User: The target is a DUF2917 family protein from Seleniivibrio: MTTKQELRLKRFQTKGFEDARSISIYCTEGSLWVTAGNSLGDRVVYAGKEIHIIASGKVVVEALADSVSFVTVMADMPQPHAKTADNN

The starting nanobody, numbered sequentially along its chain: QVQLVESGGGSVQAGGSLRLSCVASGDTAFINLMGWFRQAPGKEREGVAALTTFGGSTYYADSVKGRFTVSLDNAKNTVYLQMNSLKPEDTALYYCAASYWVSSDVFEPEEYDYWGQGTQVTVSA

Backbone model:
């Protein structure tokens, strides 16, 4: 399953991505600090730059300045049981 | 930890061909970018070719476009650099490099986390 979103963050706001096979982040305004789990490290993404990582675990994006980016996430299909566990 | 081992270097006359190999071992599952760099004596290390393991995109320095081809054999964790129509200017120590991240600057050495020891390519006139 592939999702695409525009991500607008104010300075120091964060957005987390769980269970992604891969994530691409194209920054158009500001700058982002991106951290990946499993000891994969981190990168800073400035306006005009794009990064991609094959992620396992949590990826966290933090705005270092008011930022706009476009994020593409590829993930495994959600399991039906996971959706029914949401009982809201 | 990733270990990279290059092979296939040697001496060849101008116009000749060589195929370099780079075998990756260790924590290879998350390698996303593999690149070939070269360094001639007295010169800075420069990017030659790169390949993403996810999506299969390839990148070439202008000086090698049409002559060099980078490819990947996932089953063997091996990246190849096929070098055709070699010129004396291609003489250098060739390095394999790898990263878990792909950035817009695929030819910046600082974007690569792991490096091989290098294999020498010598092209005589």
């Amino acid at each position: 399953m592939t999702t695409k979103q525009e991500l607008r963050l104010k300075r120091f706001q964060t957005k987390g991505f769980e269970d992604a096979r891969s994530i691409s982040i194209y920054c158009t305004e500001g700058s982002l600090w991106v951290t990946a789990g499993n000891s994969l490290g981190d990168r800073v993404v400035y306006a005009g730059k794009e990064i991609h990582i094959i992620a396992s675990g949590k990826v966290v994006v933090e705005a270092l300045a008011d930022s706009v980016s476009f994020v593409t996430v590829m993930a495994d299909m959600p399991q039906p049981h996971a959706k029914t566990a949401d009982n809201n | 930890q990733v270990q990279l081992v290059e092979s296939g270097g040697g001496s060849v006359q101008a116009g000749g061909s060589l195929r370099l190999s780079c075998v990756a071992s260790g924590d290879t599952a998350f390698i996303n970018l593999m690149g070939w760099f070269r360094q001639a004596p007295g010169k800075e290390r420069e990017g030659v070719a790169a390949l993403t393991t996810f999506g299969g995109s390839t990148y070439y320095a202008d000086s090698v476009k049409g002559r060099f081809t980078v490819s990947l054999d996932n089953a063997k964790n091996t990246v190849y650099l096929q070098m055709n129509s070699l010129k004396p200017e291609d003489t250098a120590l060739y390095y394999c490099a790898a990263s878990y991240w792909v950035s817009s600057d695929v030819f910046e050495p600082e974007e690569y986390d792991y490096w091989g020891q290098g294999t020498q390519v010598t092209v005589s006139a």

Expert: All structures and binding outcomes here are computed predictions, with no assay behind them.

User: Would Phe54Tyr + Asp113Tyr be a step backward for this binder?

Expert: Yes, predicted binding worsens greatly, and no reliable pose emerges. The binder's Phe54 in CDR2 rests on target Ser22, His52, Ile54 and Met74, while Asp113 in CDR3 forms a salt bridge with target Arg43. Burying a hydroxyl or losing that charge could be responsible.

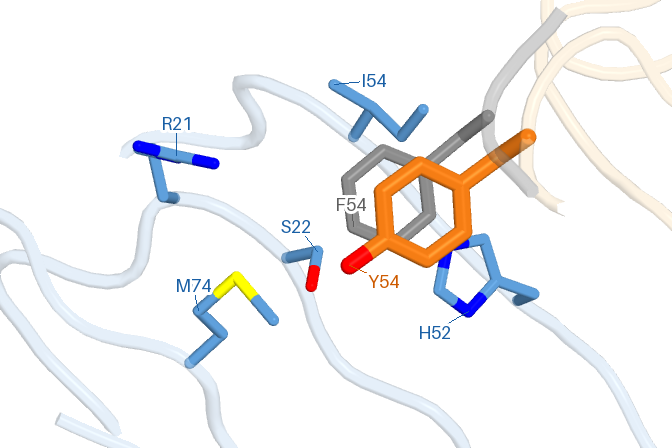
Phe54Tyr beside target Ser22, His52, Ile54 and Met74, with old side chains gray, new ones orange and target residues blue. Throughout, dashed lines are the polar contacts of just the one model drawn; the text counts only contacts that most of the models share.

User: How would the binder fare with Asn32Pro + Ser103Arg + Asp113Gly?

Expert: Likely far worse than the starting design, with no dependable pose. Asn32 in CDR1 hydrogen-bonds to the backbone and side chain of target His52, which proline cannot mimic. Ser103 in CDR3 only grazes the target, but glycine at 113 forfeits the salt bridge.

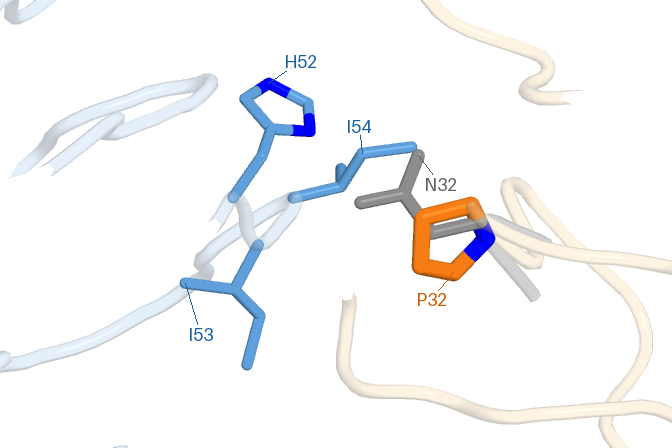
Asn32Pro laid onto the earlier pose, near target His52, Ile53 and Ile54.

User: Does Ala29Asp + Asn32Ala + Val106Pro leave binding intact?

Expert: No, it is predicted to impair binding severely, leaving placement uncertain. Ala29 and Val106 have no stable target contacts, so losing Asn32's hydrogen bonds is a suspect, although proline could also distort CDR3.

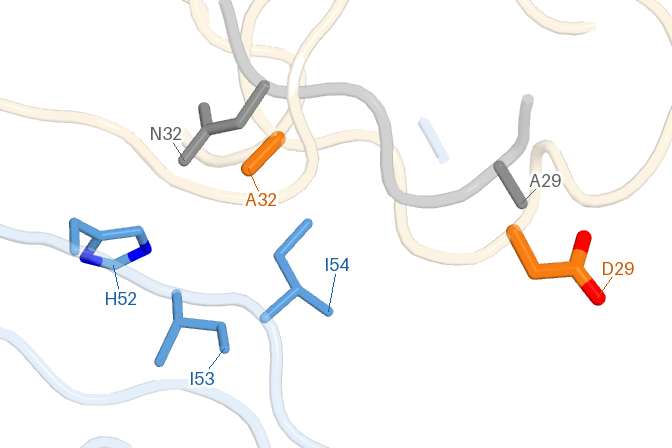
Asn32Ala and Ala29Asp, with target His52, Ile53 and Ile54.

User: Is Ser104Glu + Asp113Glu favourable?

Expert: No, strongly unfavourable in the prediction, with no settled pose. Ser104 in CDR3 hydrogen-bonds to the backbone of target Glu50, and a glutamate there may repel that acidic neighbour. Glu113 keeps its charge but is longer.

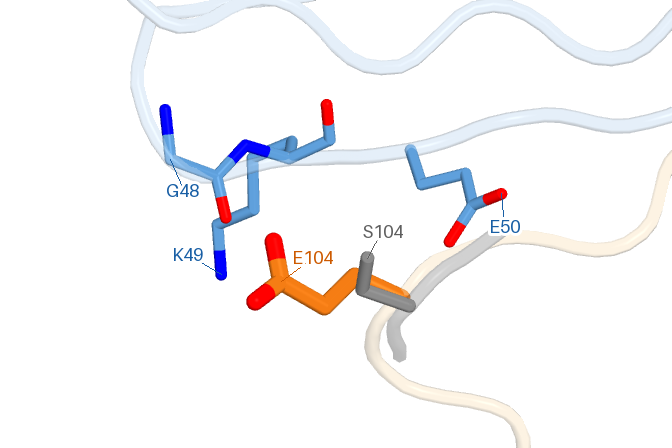
Ser104Glu laid onto the earlier pose, near target Gly48, Lys49 and Glu50.

User: Would Phe54Leu + Val102Pro + Asp105Ser make a stronger or weaker binder?

Expert: Much weaker, as modelled, and it fails to dock convincingly. Val102 in CDR3 pairs backbone to backbone with target His52, and proline lacks the amide hydrogen such pairing often needs. The design also gives up Phe54's ring and Asp105's salt bridge to target Lys49.

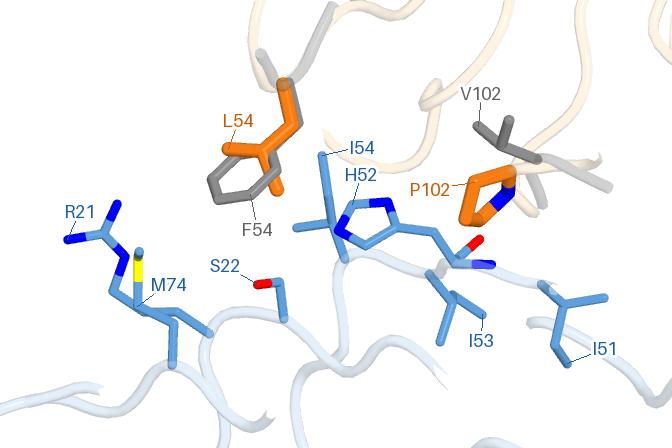
Phe54Leu and Val102Pro laid onto the earlier pose, near target Ser22, His52, Ile54 and Met74.

User: Would Phe30Leu + Ser104Asn be a step backward?

Expert: No, a predicted step forward, making this the best design so far. In CDR1, Leu30 keeps phenylalanine's contact with target Leu40 and trades Ser56 for Ile54. Asn104 still bonds to target Glu50's backbone and also reaches Gly48's. These gains may outweigh some packing lost by the binder's Asn32 and Phe54.

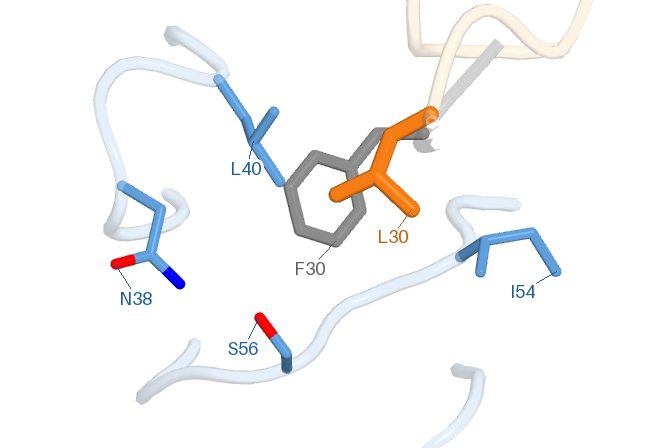
Phe30Leu beside target Leu40, Ile54 and Ser56.

User: How would that design fare with Thr52Ile + Glu111Asp?

Expert: Likely far worse. The binder's position 52 in CDR2 makes no lasting target contact either way. In CDR3, Glu111 forms salt bridges with target Arg43 and Lys49. The shorter aspartate loses the Arg43 bridge, though its backbone bond to that residue survives. Leu30 also slips off target Ile54.

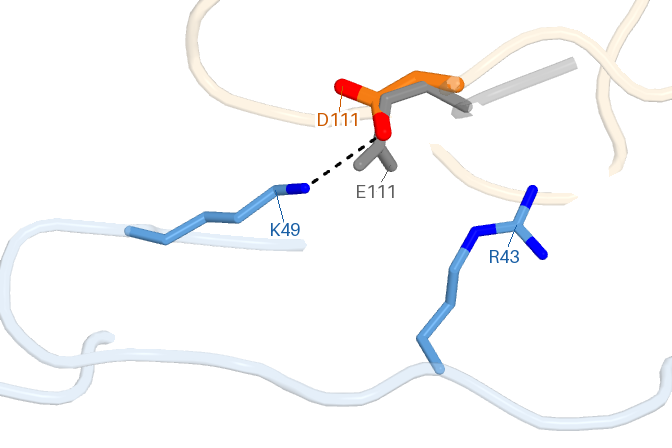
Glu111Asp with target Arg43 and Lys49.

User: Does Tyr100Trp + Tyr112Trp leave binding intact?

Expert: No, computed binding suffers badly, and no trustworthy pose remains. In CDR3, Tyr100 lies against target Leu40 and Tyr112 just brushes Arg43. Larger rings may crowd the loop.

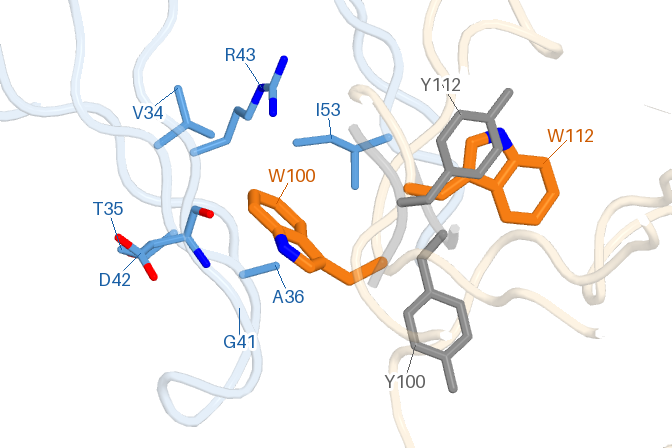
Tyr100Trp and Tyr112Trp, with target Gly41, Asp42 and Arg43.

User: Is Thr52Ile + Val102Ala + Glu111Asp favourable?

Expert: Yes, highly favourable in the prediction, and all three carry forward. The other two changes fare badly without Val102Ala, so alanine makes the difference in this setting. It keeps the backbone bond to target His52 and now packs against that residue, while Asn32 gains hydrogen bonds there. The smaller side chain may let the loop sit closer.

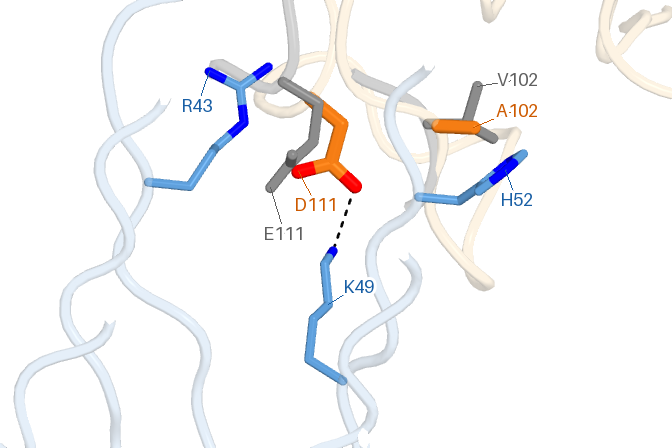
Val102Ala and Glu111Asp, with target Arg43, Lys49 and His52.

User: Would Ala102Val + Asp111Glu make a stronger or weaker binder?

Expert: Far weaker than the best design so far, by prediction, with no reliable pose. Valine replaces the small side chain against target His52, and glutamate lengthens the one paired with Lys49. Both fit in earlier designs, so the retained Ile52 may alter what the binder tolerates.

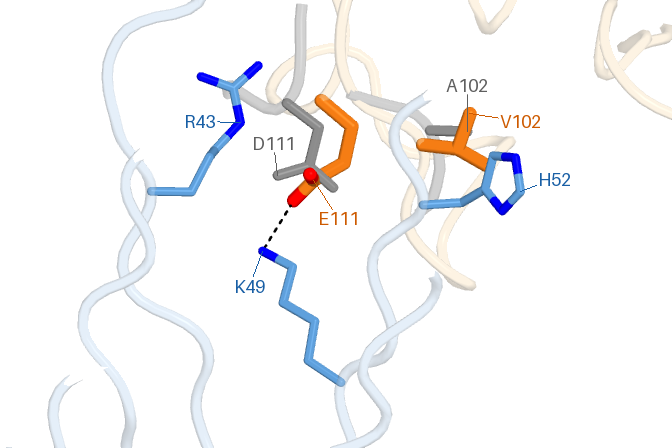
Ala102Val and Asp111Glu, with target Arg43, Lys49 and His52.

User: Would Leu30Trp + Asn32Gly be a step backward?

Expert: Yes, a large one in the model. Trp30 extends beyond target Leu40 to Ile54 and Ser56, but Gly32 loses the hydrogen bonds to His52, and the binder's Phe54 and Trp101 shed some packing. Extra surface apparently cannot compensate.

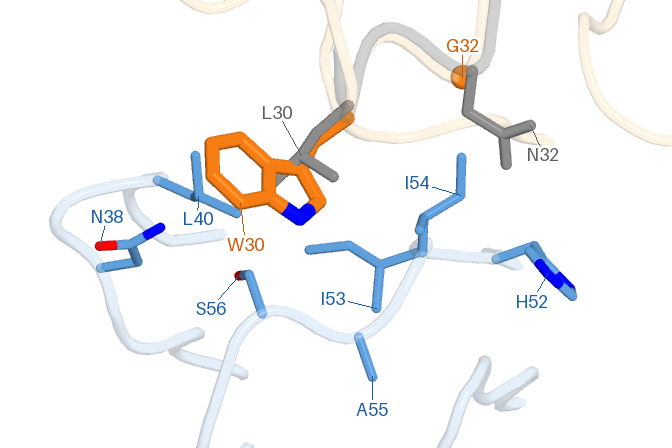
Leu30Trp and Asn32Gly, with target Leu40, His52, Ile54 and Ser56.

User: How would the binder fare with Asn32Ala + Ser99Gln?

Expert: Likely far worse, without a settled pose. Alanine cannot supply Asn32's bonds to target His52. Ser99 in CDR3 hydrogen-bonds to target Arg43, and glutamine may be too long to do so.

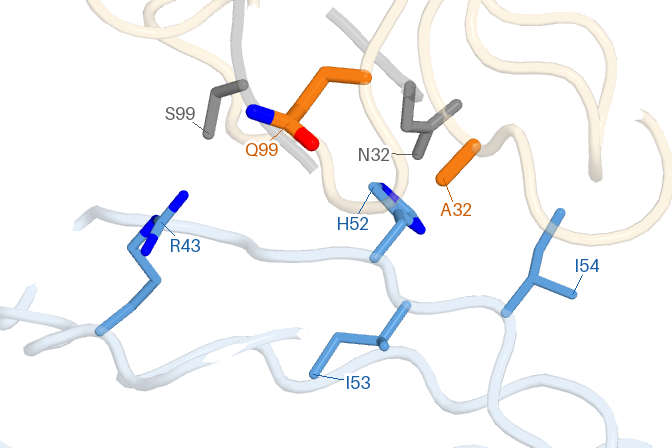
Asn32Ala and Ser99Gln, with target Arg43 and His52.

User: Does Leu30Phe + Asn32Gln leave binding intact?

Expert: No, predicted binding falls sharply. Phe30 touches target Leu40 and Ser56. Gln32 bonds to target His52 and touches Ile54, but misses the His52 backbone, and the binder's Phe54 loses packing on Ser22, Ile54 and Met74. The longer amide may shift neighbouring loops.

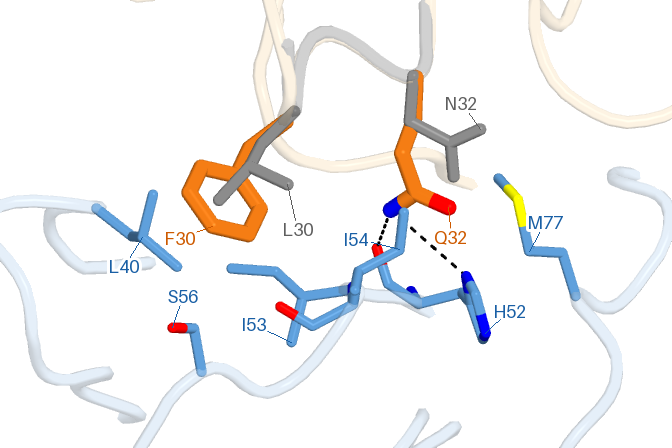
Asn32Gln and Leu30Phe near target Leu40, His52 and Ile54, with the old binder laid onto the new pose.

User: Is Ile31Met + Ser99Lys favourable?

Expert: No, very unfavourable as computed, with uncertain placement. Ile31 in CDR1 only skims target Ile54. Lysine replaces serine's hydrogen bond to target Arg43 with a like charge, plausibly causing repulsion.

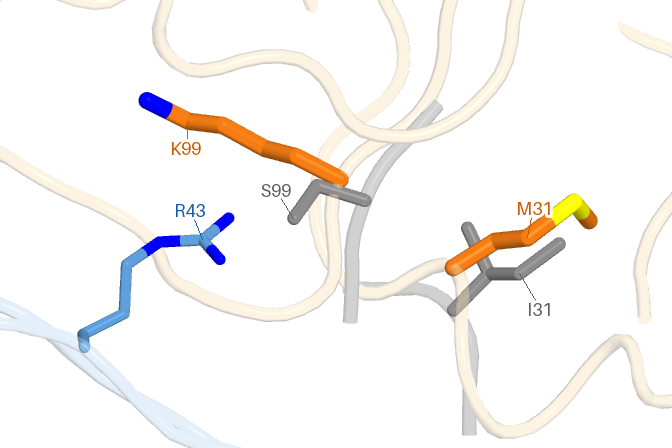
Ser99Lys and Ile31Met laid onto the earlier pose, with target Arg43.

User: Would Leu30Tyr + Tyr100Arg + Trp101Ala make a stronger or weaker binder?

Expert: Much weaker in the prediction, with no convincing pose. Trp101 in CDR3 nestles among target Val34, Ala36, Leu40 through Arg43, Ile51 and Ile53, and hydrogen-bonds to Leu40's backbone. Alanine would leave that space mostly empty, while the other changes bring polar groups toward Leu40.

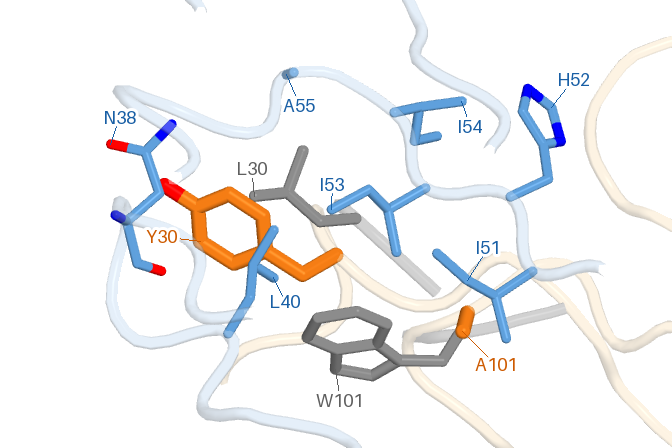
Trp101Ala and Leu30Tyr laid onto the earlier pose, near target Leu40, Ile51 and Ile53.

User: Would Asn32Tyr + Trp101Arg be a step backward?

Expert: Yes, modelled binding worsens greatly, and the pose becomes unreliable. Arginine puts a positive charge into tryptophan's largely hydrophobic site beside target Arg43, and tyrosine probably cannot reproduce Asn32's bonds to target His52.

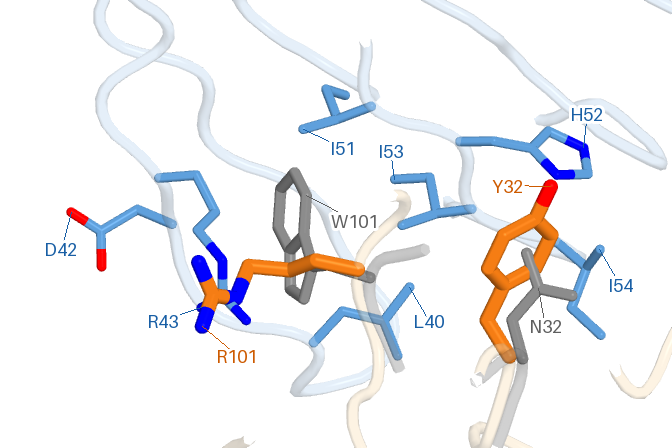
Trp101Arg and Asn32Tyr laid onto the earlier pose, near target Arg43, Ile51, His52 and Ile53.

User: How would the binder fare with Tyr100Leu + Asp111Gln?

Expert: Likely far worse, with no dependable pose. Leucine removes the ring lying on target Leu40, and neutral glutamine cannot keep the salt bridge to target Lys49. Either could matter.

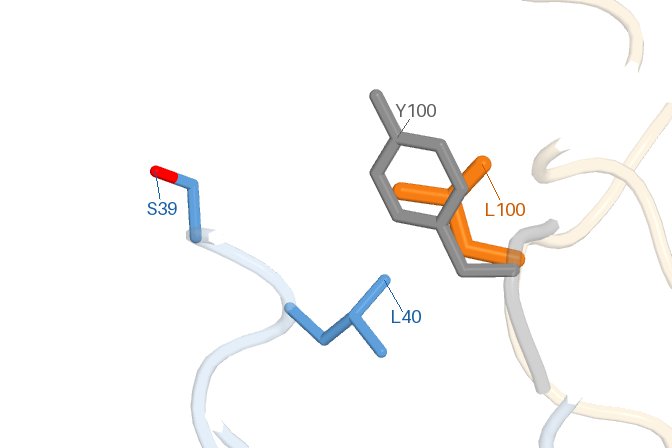
Tyr100Leu beside target Ser39 and Leu40.

User: Does Gly55Ser + Ser103Val leave binding intact?

Expert: Yes, predicted binding improves, and both changes are kept. The contacts don't explain why: the binder's position 55 in CDR2 still has no stable target contact, and Val103, like serine, only grazes target Lys49, Glu50 and Ile51. Valine's preference for extended backbones might steady the loop.

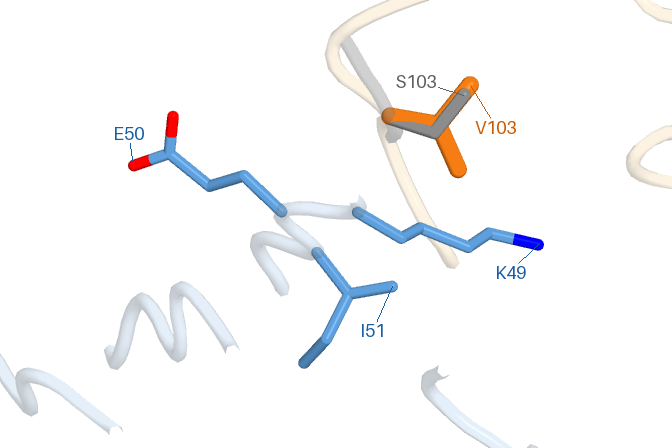
Ser103Val beside target Lys49, Glu50 and Ile51.

User: Which design is best overall, and what does this target want?

Expert: The best carries Phe30Leu + Thr52Ile + Gly55Ser + Val102Ala + Ser103Val + Ser104Asn + Glu111Asp. It has a confidently modelled interface and is predicted to bind far better than the start: QVQLVESGGGSVQAGGSLRLSCVASGDTALINLMGWFRQAPGKEREGVAALITFSGSTYYADSVKGRFTVSLDNAKNTVYLQMNSLKPEDTALYYCAASYWAVNDVFEPEDYDYWGQGTQVTVSA

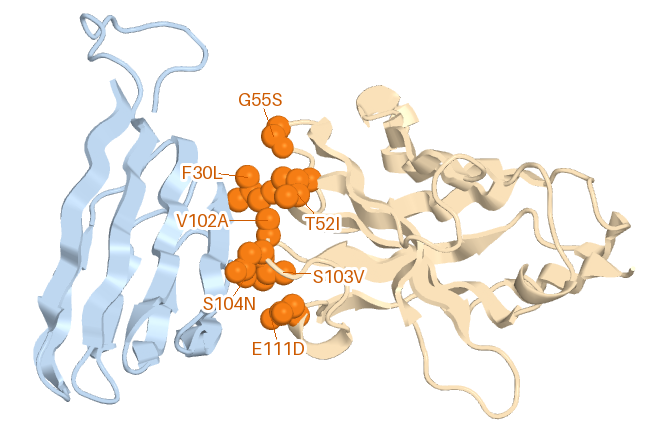
The final complex, with the target pale blue, the binder pale orange and side chains that differ from the start as orange spheres.

The predictions favor a CDR3 that sets Trp101 into the target's hydrophobic patch and pairs with the backbone of its Glu50–His52 strand, through a small alanine at 102 and asparagine at 104. The binder's Asn32 bonds to target His52, and every design replacing it fares much worse. Around these, Leu30 and Tyr100 cover target Leu40, and Phe54 rests on target Ser22, His52 and Ile54. The target's positive charges suit short polar or acidic partners: Ser99 and Asp113 for Arg43, and Asp111 for Lys49.

The predictions argue against positive charge at 99 or 101, an acid at 104, proline at 32 or 102, and removing the acids at 111 or 113. Because changes come in groups, these preferences are inferences, and a change's value can depend on what accompanies it.